A phenylalanine on one helix of phosphopantetheine adenylyltransferase, from a Planctomycetota bacterium, lay at the centre of the site addressed by this 64-residue minibinder. Around it were a hydrophobic helical face, a strand available for backbone pairing and a rim of charged residues. All structures and binding effects here were model predictions, and experiments might show something different.

Target sequence: MKNGEPAKGDVKIRRVSQTPRALYPGTFDPITLGHLDLIRRGVDLFGSLCVAVARNDSKTPLFSVEERLDMIRAETRELPGVSVESFGGLVVEYCRLRGIPTILRGVRTASDFEYEFRMALTNRVLNEGVETVFVMPNESYAYLSSSLIKEVYSSGGDLTRFLTPSVHERLLRRLRRP

Starting binder sequence: MKKKLYKMKIYFVSQDPDGKRYIAEVKVKYYDDDEDIEKVAKKLKRAFKRFRKFMRKLRRRKRR

The two are predicted to dock like this:
Amino acid sequence: MKNGEPAKGDVKIRRVSQTPRALYPGTFDPITLGHLDLIRRGVDLFGSLCVAVARNDSKTPLFSVEERLDMIRAETRELPGVSVESFGGLVVEYCRLRGIPTILRGVRTASDFEYEFRMALTNRVLNEGVETVFVMPNESYAYLSSSLIKEVYSSGGDLTRFLTPSVHERLLRRLRRP
Amino acid sequence: MKKKLYKMKIYFVSQDPDGKRYIAEVKVKYYDDDEDIEKVAKKLKRAFKRFRKFMRKLRRRKRR
Repeated sequence: MKNGEPAKGDVKIRRVSQTPRALYPGTFDPITLGHLDLIRRGVDLFGSLCVAVARNDSKTPLFSVEERLDMIRAETRELPGVSVESFGGLVVEYCRLRGIPTILRGVRTASDFEYEFRMALTNRVLNEGVETVFVMPNESYAYLSSSLIKEVYSSGGDLTRFLTPSVHERLLRRLRRP
Repeated sequence: MKKKLYKMKIYFVSQDPDGKRYIAEVKVKYYDDDEDIEKVAKKLKRAFKRFRKFMRKLRRRKRR
């Protein structure tokens, strides 16, 4: 009953699950060291994690959805259990379509807390099969919006504190002017 | 139509510098209306602040 093992006289052979146990949704424009920290923690917690790029971003992104997917895949290549996808519409609807029971979120600032918590409660109303797990990122990683990235770049600021060398190089190429 | 009571578990997770994981579980009950959701969100904010304070103290001690 409580031994947790498959019954020996009724051995159940399970194929490796293709459905991730958690979804980490975001813009990832681009993926940062803070995002990677949360991705690593998510894989460690759940065994499998879908990193999901939101397509319905209404702002002008620094990178296309496909470029963002490419960067995430490159940065997570050596992390077994990570899948990388894009989605449109509501996060909870995507969770329903994929059968994913958990949403992983990072919570960093006081202003984010109430919004994120209200969203988690509302998401549960919309999909009773979903739970939300909040992970505290390293507080030294600031959130990098597209406008903040441009401001730091134009001011001569050091973006290497927030980005892998590869992502940083791609960002400089995107922002560089002749 | 009568109000439905929702139940939810919310988890806060963090690690110390040695990689040891800490988890706080908060169980909540609420109705789907703005007032109740706001009240529960404030409860969650208080619980998160306590967890964050605990983790900050732990990280300072481990760095010393």

In the starting model, that phenylalanine, the target's Phe117, touched binder residues Phe12, Ala41, Leu44, Lys45 and Phe48. The binder's first strand paired with the target's backbone at Phe134 and Met136, while its helix lay across the target's Phe113, Phe117 and Leu121. Each mutant was built on the template, meaning the best design so far, and compared with it. All mutations were in the binder.

The takeaway for Lys7Trp with Val13Ile was that predicted binding deteriorated. Both positions lay on the first strand. Trp7 kept the hydrogen bond that Lys7 had made to the backbone of the target's Arg124. Ile13 kept the backbone pairing with the target's Phe134 and Met136 and the contact with its Leu45, and also reached its Val133. These contacts did not explain the decline, and neither mutation was tested alone. The starting design remained the template.

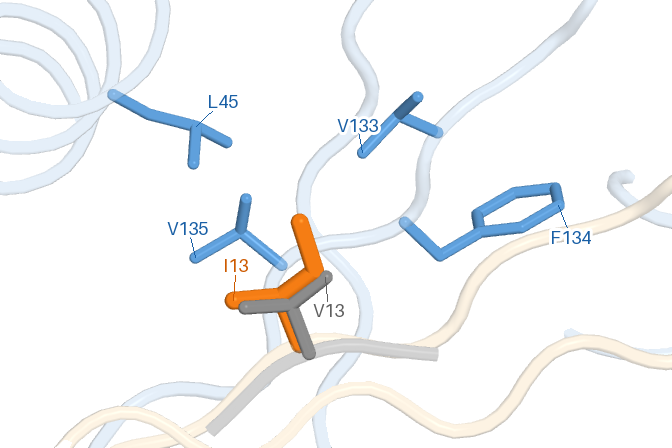
Val13Ile near the target's Leu45, Val133, Phe134 and Val135, with the old binder laid onto the new pose, the old side chain gray, the new one orange and target residues blue. In every panel, a dashed line is a polar contact in that particular model; the text follows the consensus of the predictions, so the two can differ.

For Phe12Met with Ile37Pro, the computed binding call was much weaker than the template. Phe12, on the first strand, had rested against the target's Phe117 and Phe134, and Ile37, in the helix, against its Arg118 and Leu121. The mutant could not be placed reliably on the target, so its contacts were unknown. Methionine lacks the flat ring that suits aromatic neighbours, and proline can disturb a helix. Either might have contributed, and both were dropped.

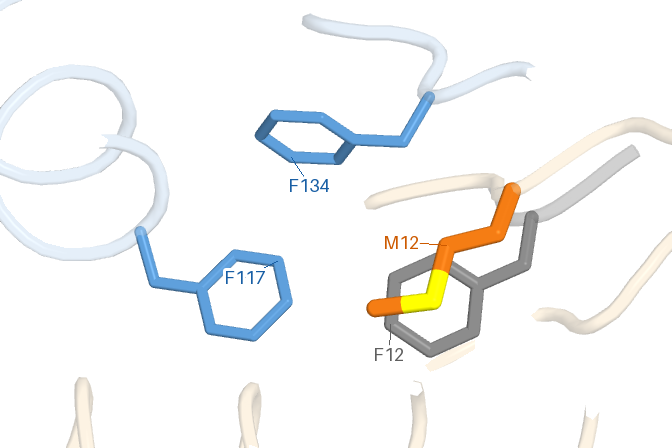
Phe12Met beside the target's Phe117 and Phe134, with the mutant laid onto the template's pose.

Benchmarked against the template, the Tyr6Gln and Val28Pro mutant ranked far lower for predicted binding. Tyr6, on the first strand, had lain against the target's Val125 and Glu128, whereas Val28, on the second, only grazed its Leu121. No dependable bound arrangement emerged. Glutamine removed an aromatic surface, and proline, which has no backbone amide hydrogen, may have disrupted the binder's own sheet. The two effects could not be separated, and the template stood.

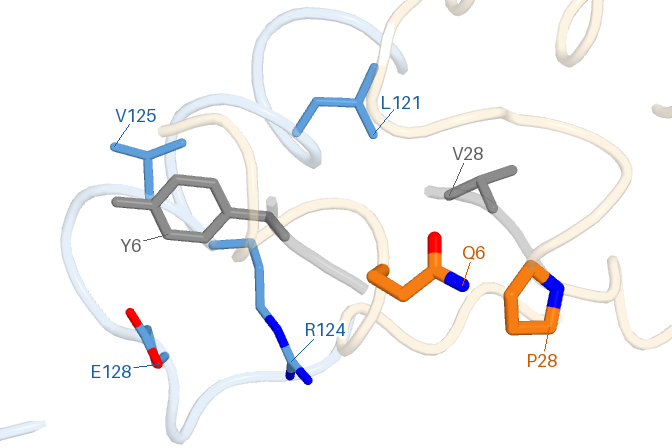
Tyr6Gln and Val28Pro with the target's Leu121, Arg124, Val125 and Glu128, the mutant laid onto the template's pose.

When Met8His and Phe48His were introduced, the predicted verdict for binding was impairment. Met8, on the first strand, had touched the target's Ala120, Leu121 and Arg124, but His8 reached only Arg124. In the helix, Phe48 had spanned the target's Val107, Phe113, Phe117 and Met136, and His48 retained just the two phenylalanines. The binder's Gln15 also lost its hydrogen bond to the target's Arg41. The polar rings may have fitted these largely hydrophobic surroundings poorly, although lost contacts alone did not establish a cause. Neither was kept.

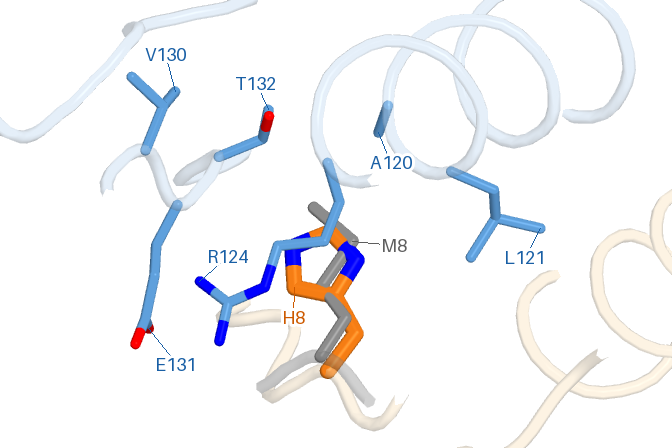
Met8His among the target's Ala120, Leu121, Arg124 and Thr132, with the old binder laid onto the new pose.

Tyr30Gln, on the binder's second strand, weakened predicted binding to the target. Tyr30 had both leaned on the target's Leu121 and hydrogen-bonded to its backbone. Gln30 touched Leu121 and the target's Phe117 but made no such bond. Elsewhere, a few packing contacts appeared, while the binder's Phe12 lost the target's Phe117, and the binder's Gln15 and Arg21 lost their polar links to the target's Arg41 and Asp44. Tyrosine's combination of a ring and a far-reaching hydroxyl probably suited this spot, and it was retained.

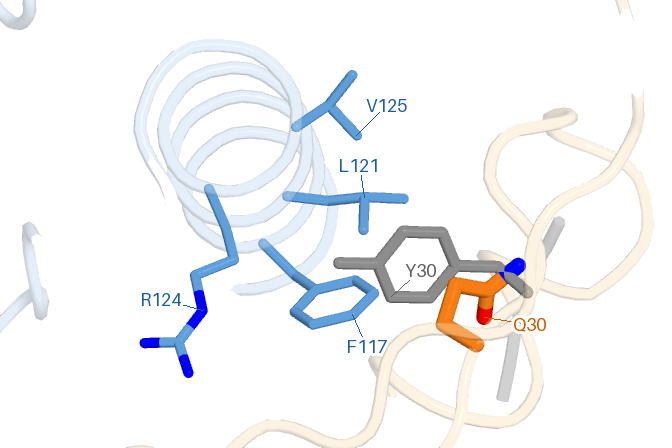
Tyr30Gln with the target's Phe117, Leu121, Arg124 and Val125.

For binding to the target, Tyr30Val was predicted to be detrimental. Val30 touched the target's Phe117 and Leu121, but its side chain could not form tyrosine's hydrogen bond. The binder's Val40 and Leu44 came away from Leu121, and its Phe12 shifted from the target's Phe117 to Phe113. A polar and a nonpolar replacement had now both lost the bond and rearranged nearby packing, which suggested that hydrophobicity alone was insufficient here. Tyr30 stayed.

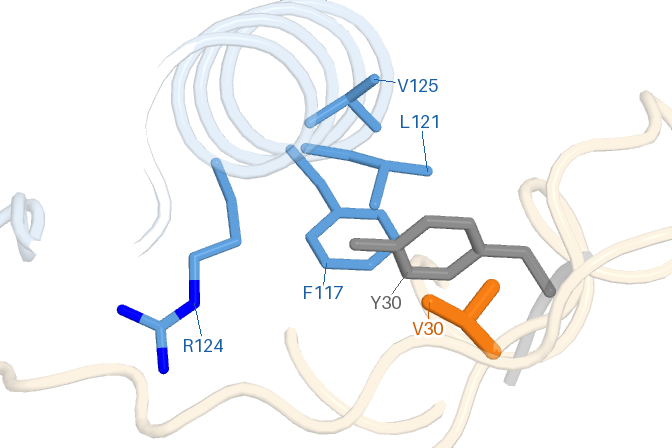
Tyr30Val with the target's Phe117, Leu121, Arg124 and Val125.

With Glu38Asp, the takeaway was that predicted binding held about steady. Glu38, in the helix, had made only marginal contact with the target's Arg118, and the shorter Asp38 formed a salt bridge with it. Ion pairs at the edge of an interface compete with water and often yield little net gain, which may have been the case here. The mutation was not carried forward.

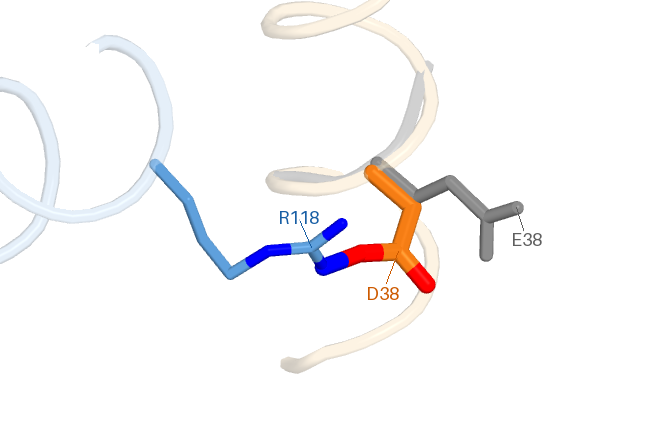
Glu38Asp next to the target's Arg118, with the old binder laid onto the new pose.

Met8Glu with Phe48Ser drew a predicted binding call far below the template's. The model gave no trustworthy complex to compare with the original packing of Met8 around the target's Leu121 and of Phe48 around its Phe113 and Phe117. Glutamate might have put a charge too near a nonpolar surface, and serine might have been too small to cover the aromatic patch. Both explanations remained conjecture, and the pair was discarded.

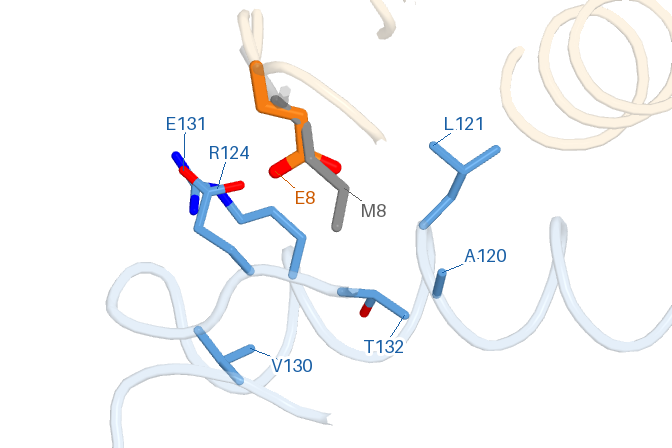
Met8Glu among the target's Ala120, Leu121, Arg124 and Glu131, with the mutant laid onto the template's pose.

Measured against the template's prediction, Tyr6Asn ranked lower for binding. Where the tyrosine had covered the target's Val125 and Glu128, Asn6 merely brushed Val125. The binder's helix also sat differently: Ala41 and Phe48 lost the target's Phe117, while Phe48 and Lys49 picked up its Ala110. This single mutation suggested that a large side chain at position 6 helped to seat the binder, and the tyrosine was kept.

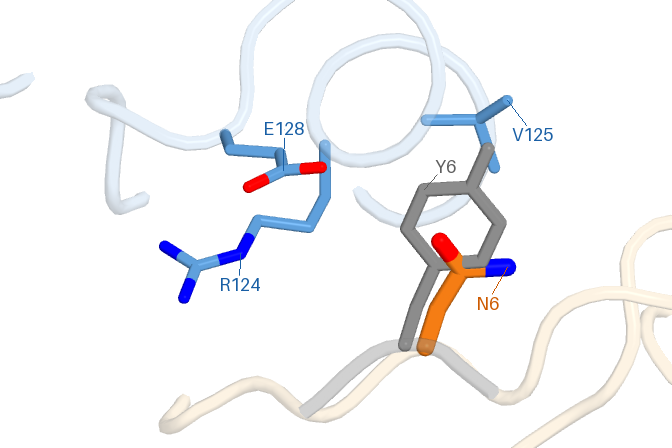
Tyr6Asn with the target's Arg124, Val125 and Glu128.

Once Ala41Arg and Leu44Met were introduced into the binder's helix, the modelled verdict was impaired binding. Ala41 had fitted against the target's Phe117 and Arg118. The new arginine kept Phe117 and formed a salt bridge with the target's Glu114, but brought its positive charge close to Arg118. Met44 kept Phe117 and exchanged the target's Leu121 for its Phe113. Among other shifts, the binder's Ile37 lost Arg118 and its Phe12 lost Phe117. Repulsion or repacking may have outweighed the new bridge, and the template was unchanged.

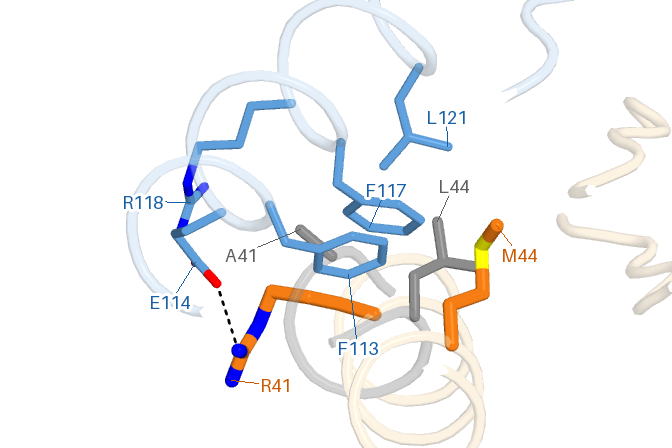
Ala41Arg and Leu44Met against the target's Phe113, Glu114, Phe117, Arg118 and Leu121.

Tyr6Ser in the binder greatly weakened predicted binding. Ser6 hardly reached the target's Val125 and lost its Glu128, and the binder's Ala41 again separated from the target's Phe117. Serine is smaller than asparagine and fared worse, consistent with a need for a broad packing surface at this end of the strand. It was not adopted.

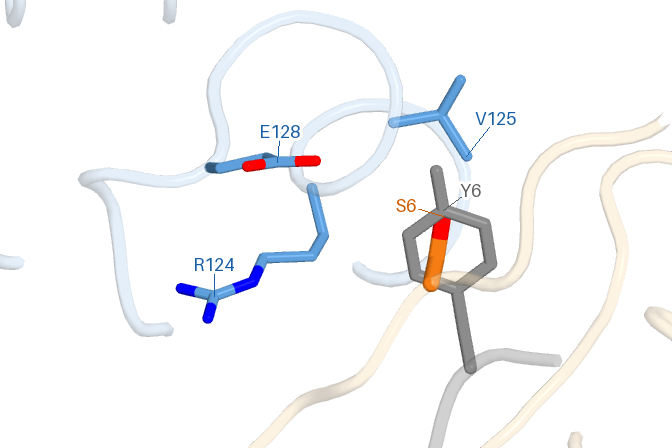
Tyr6Ser with the target's Arg124, Val125 and Glu128.

For predicted binding, Tyr6Phe with Phe48Glu was roughly neutral. Phe6 preserved the contacts with the target's Val125 and Glu128, suggesting that the ring mattered more than the hydroxyl. Glu48 still touched the target's Phe113 and Phe117 but lost its Val107 and Met136. It was surprising that a charge was tolerated beside this hydrophobic patch, although opposing effects of the two mutations could have cancelled. Position 48 apparently did not require an aromatic ring. Neither mutation was carried forward.

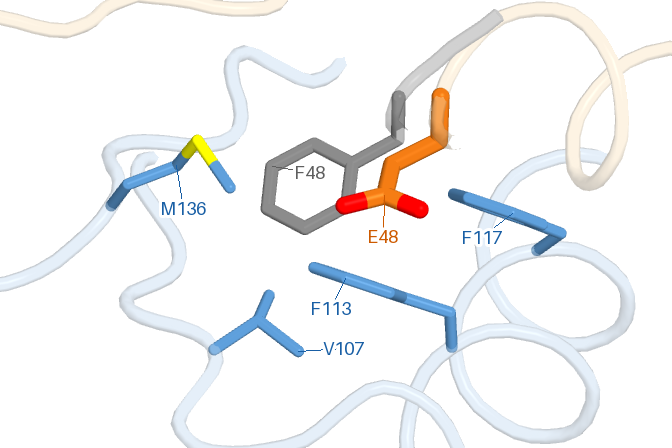
Phe48Glu facing the target's Val107, Phe113, Phe117 and Met136.

The takeaway from Lys4Asn with Tyr11Phe was a decline in predicted binding. Lys4, in the loop before the first strand, had formed a salt bridge with the target's Glu128, whereas Asn4 found no lasting partner. On the strand, Phe11 reproduced tyrosine's contact with the target's Val133 and its backbone pairing with Phe134. The binder's Glu38 also came close to the like-charged Glu114 of the target. Poorer electrostatics was a plausible but unisolated cause, and the starting design remained the template.

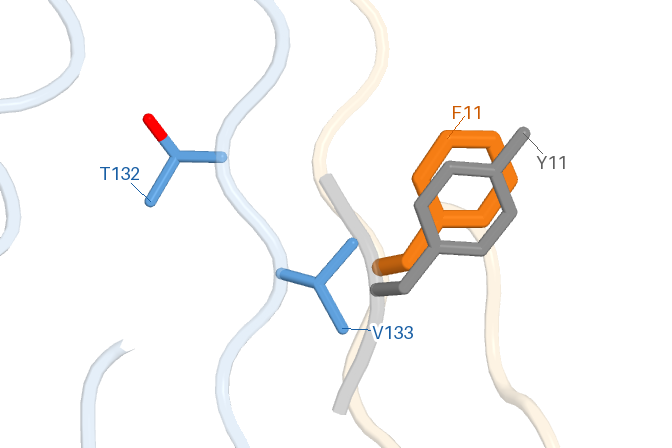
Tyr11Phe beside the target's Thr132 and Val133.

For Met8Ser with Ser14Asp, the computed binding call was improved relative to the template. Ser8 touched only the target's Arg124, giving up methionine's contacts with Ala120 and Leu121. Asp14, farther along the first strand, touched the target's Met136 just as serine had. The contacts did not account for the gain. His8 had lost the same partners in a mutant that fared worse, so shedding them was no explanation in itself. Neither mutation could be credited alone, and both entered the new template.

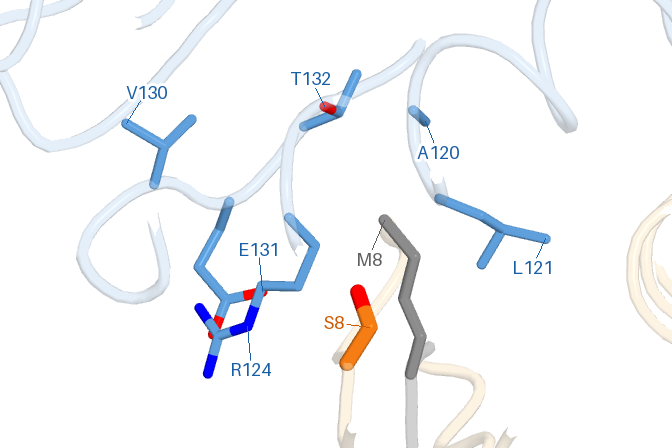
Met8Ser among the target's Ala120, Leu121, Arg124 and Thr132.

Benchmarked against that new template, Phe48Leu ranked higher for predicted binding. Leu48 gave up the target's Val107 but kept its Phe113, Phe117 and Met136. The binder's Phe12 gained a contact with Met136, while its Arg52 lost one. Unlike histidine, serine or glutamate, leucine kept this helical position fully nonpolar, and its smaller bulk may have let strand and helix settle together around Met136. The mutation was carried forward.

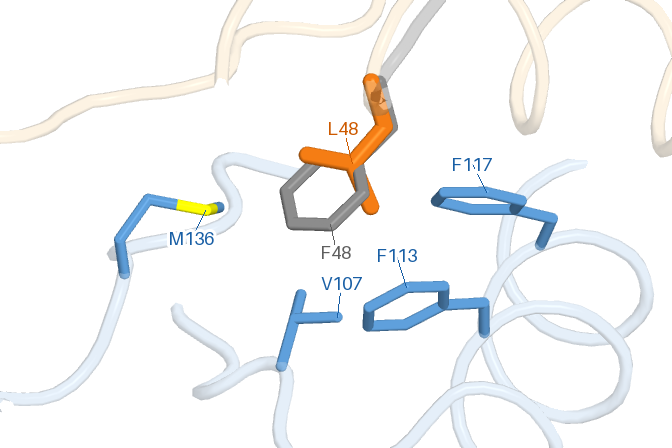
Phe48Leu facing the target's Val107, Phe113, Phe117 and Met136.

The best design overall combined Met8Ser, Ser14Asp and Phe48Leu. It ranked far above the starting design for predicted binding, and its interface was modelled with confidence.

Final binder sequence: MKKKLYKSKIYFVDQDPDGKRYIAEVKVKYYDDDEDIEKVAKKLKRALKRFRKFMRKLRRRKRR

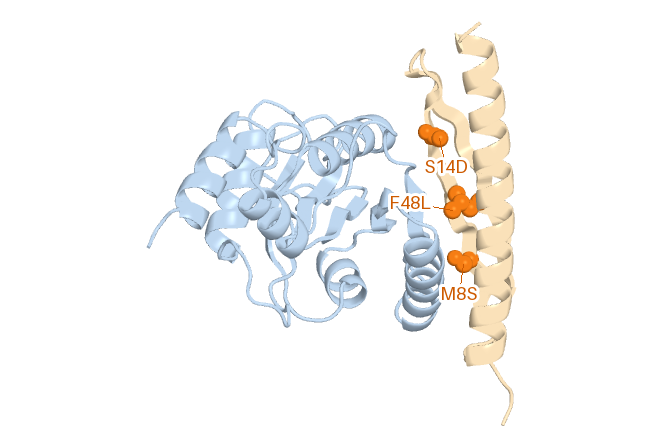
The whole final complex, with the target pale blue, the binder pale orange and the side chains that differ from the start as orange spheres.

The predictions favored a binder that paired its strand, at positions 11 and 13, with the target's backbone at Thr132, Phe134 and Met136, and covered the target's Phe117 and Leu121 with nonpolar side chains. That cover came from the binder's Phe12, Ile37, Val40, a small Ala41, Leu44 and Leu48, with leucine preferred to phenylalanine at 48. Single mutations supported keeping an aromatic ring at binder position 6, against the target's Val125, and tyrosine at 30, hydrogen-bonded to the backbone of the target's Leu121. Serine at 8 and aspartate at 14 were favored as a pair.

At the rim, the best model matched the binder's Lys4, Arg21, Lys45 and Arg59 with the target's Glu128, Asp44, Glu114 and Glu139, respectively, although an added salt bridge was no guarantee of a predicted gain. The predictions argued most clearly against small polar residues at binder position 6 and against replacing Tyr30 with glutamine or valine. On the weaker evidence of double mutants, they also disfavored proline in the binder's strand or helix, loss of the Lys4 charge, and a bulky positive side chain beside the target's Arg118.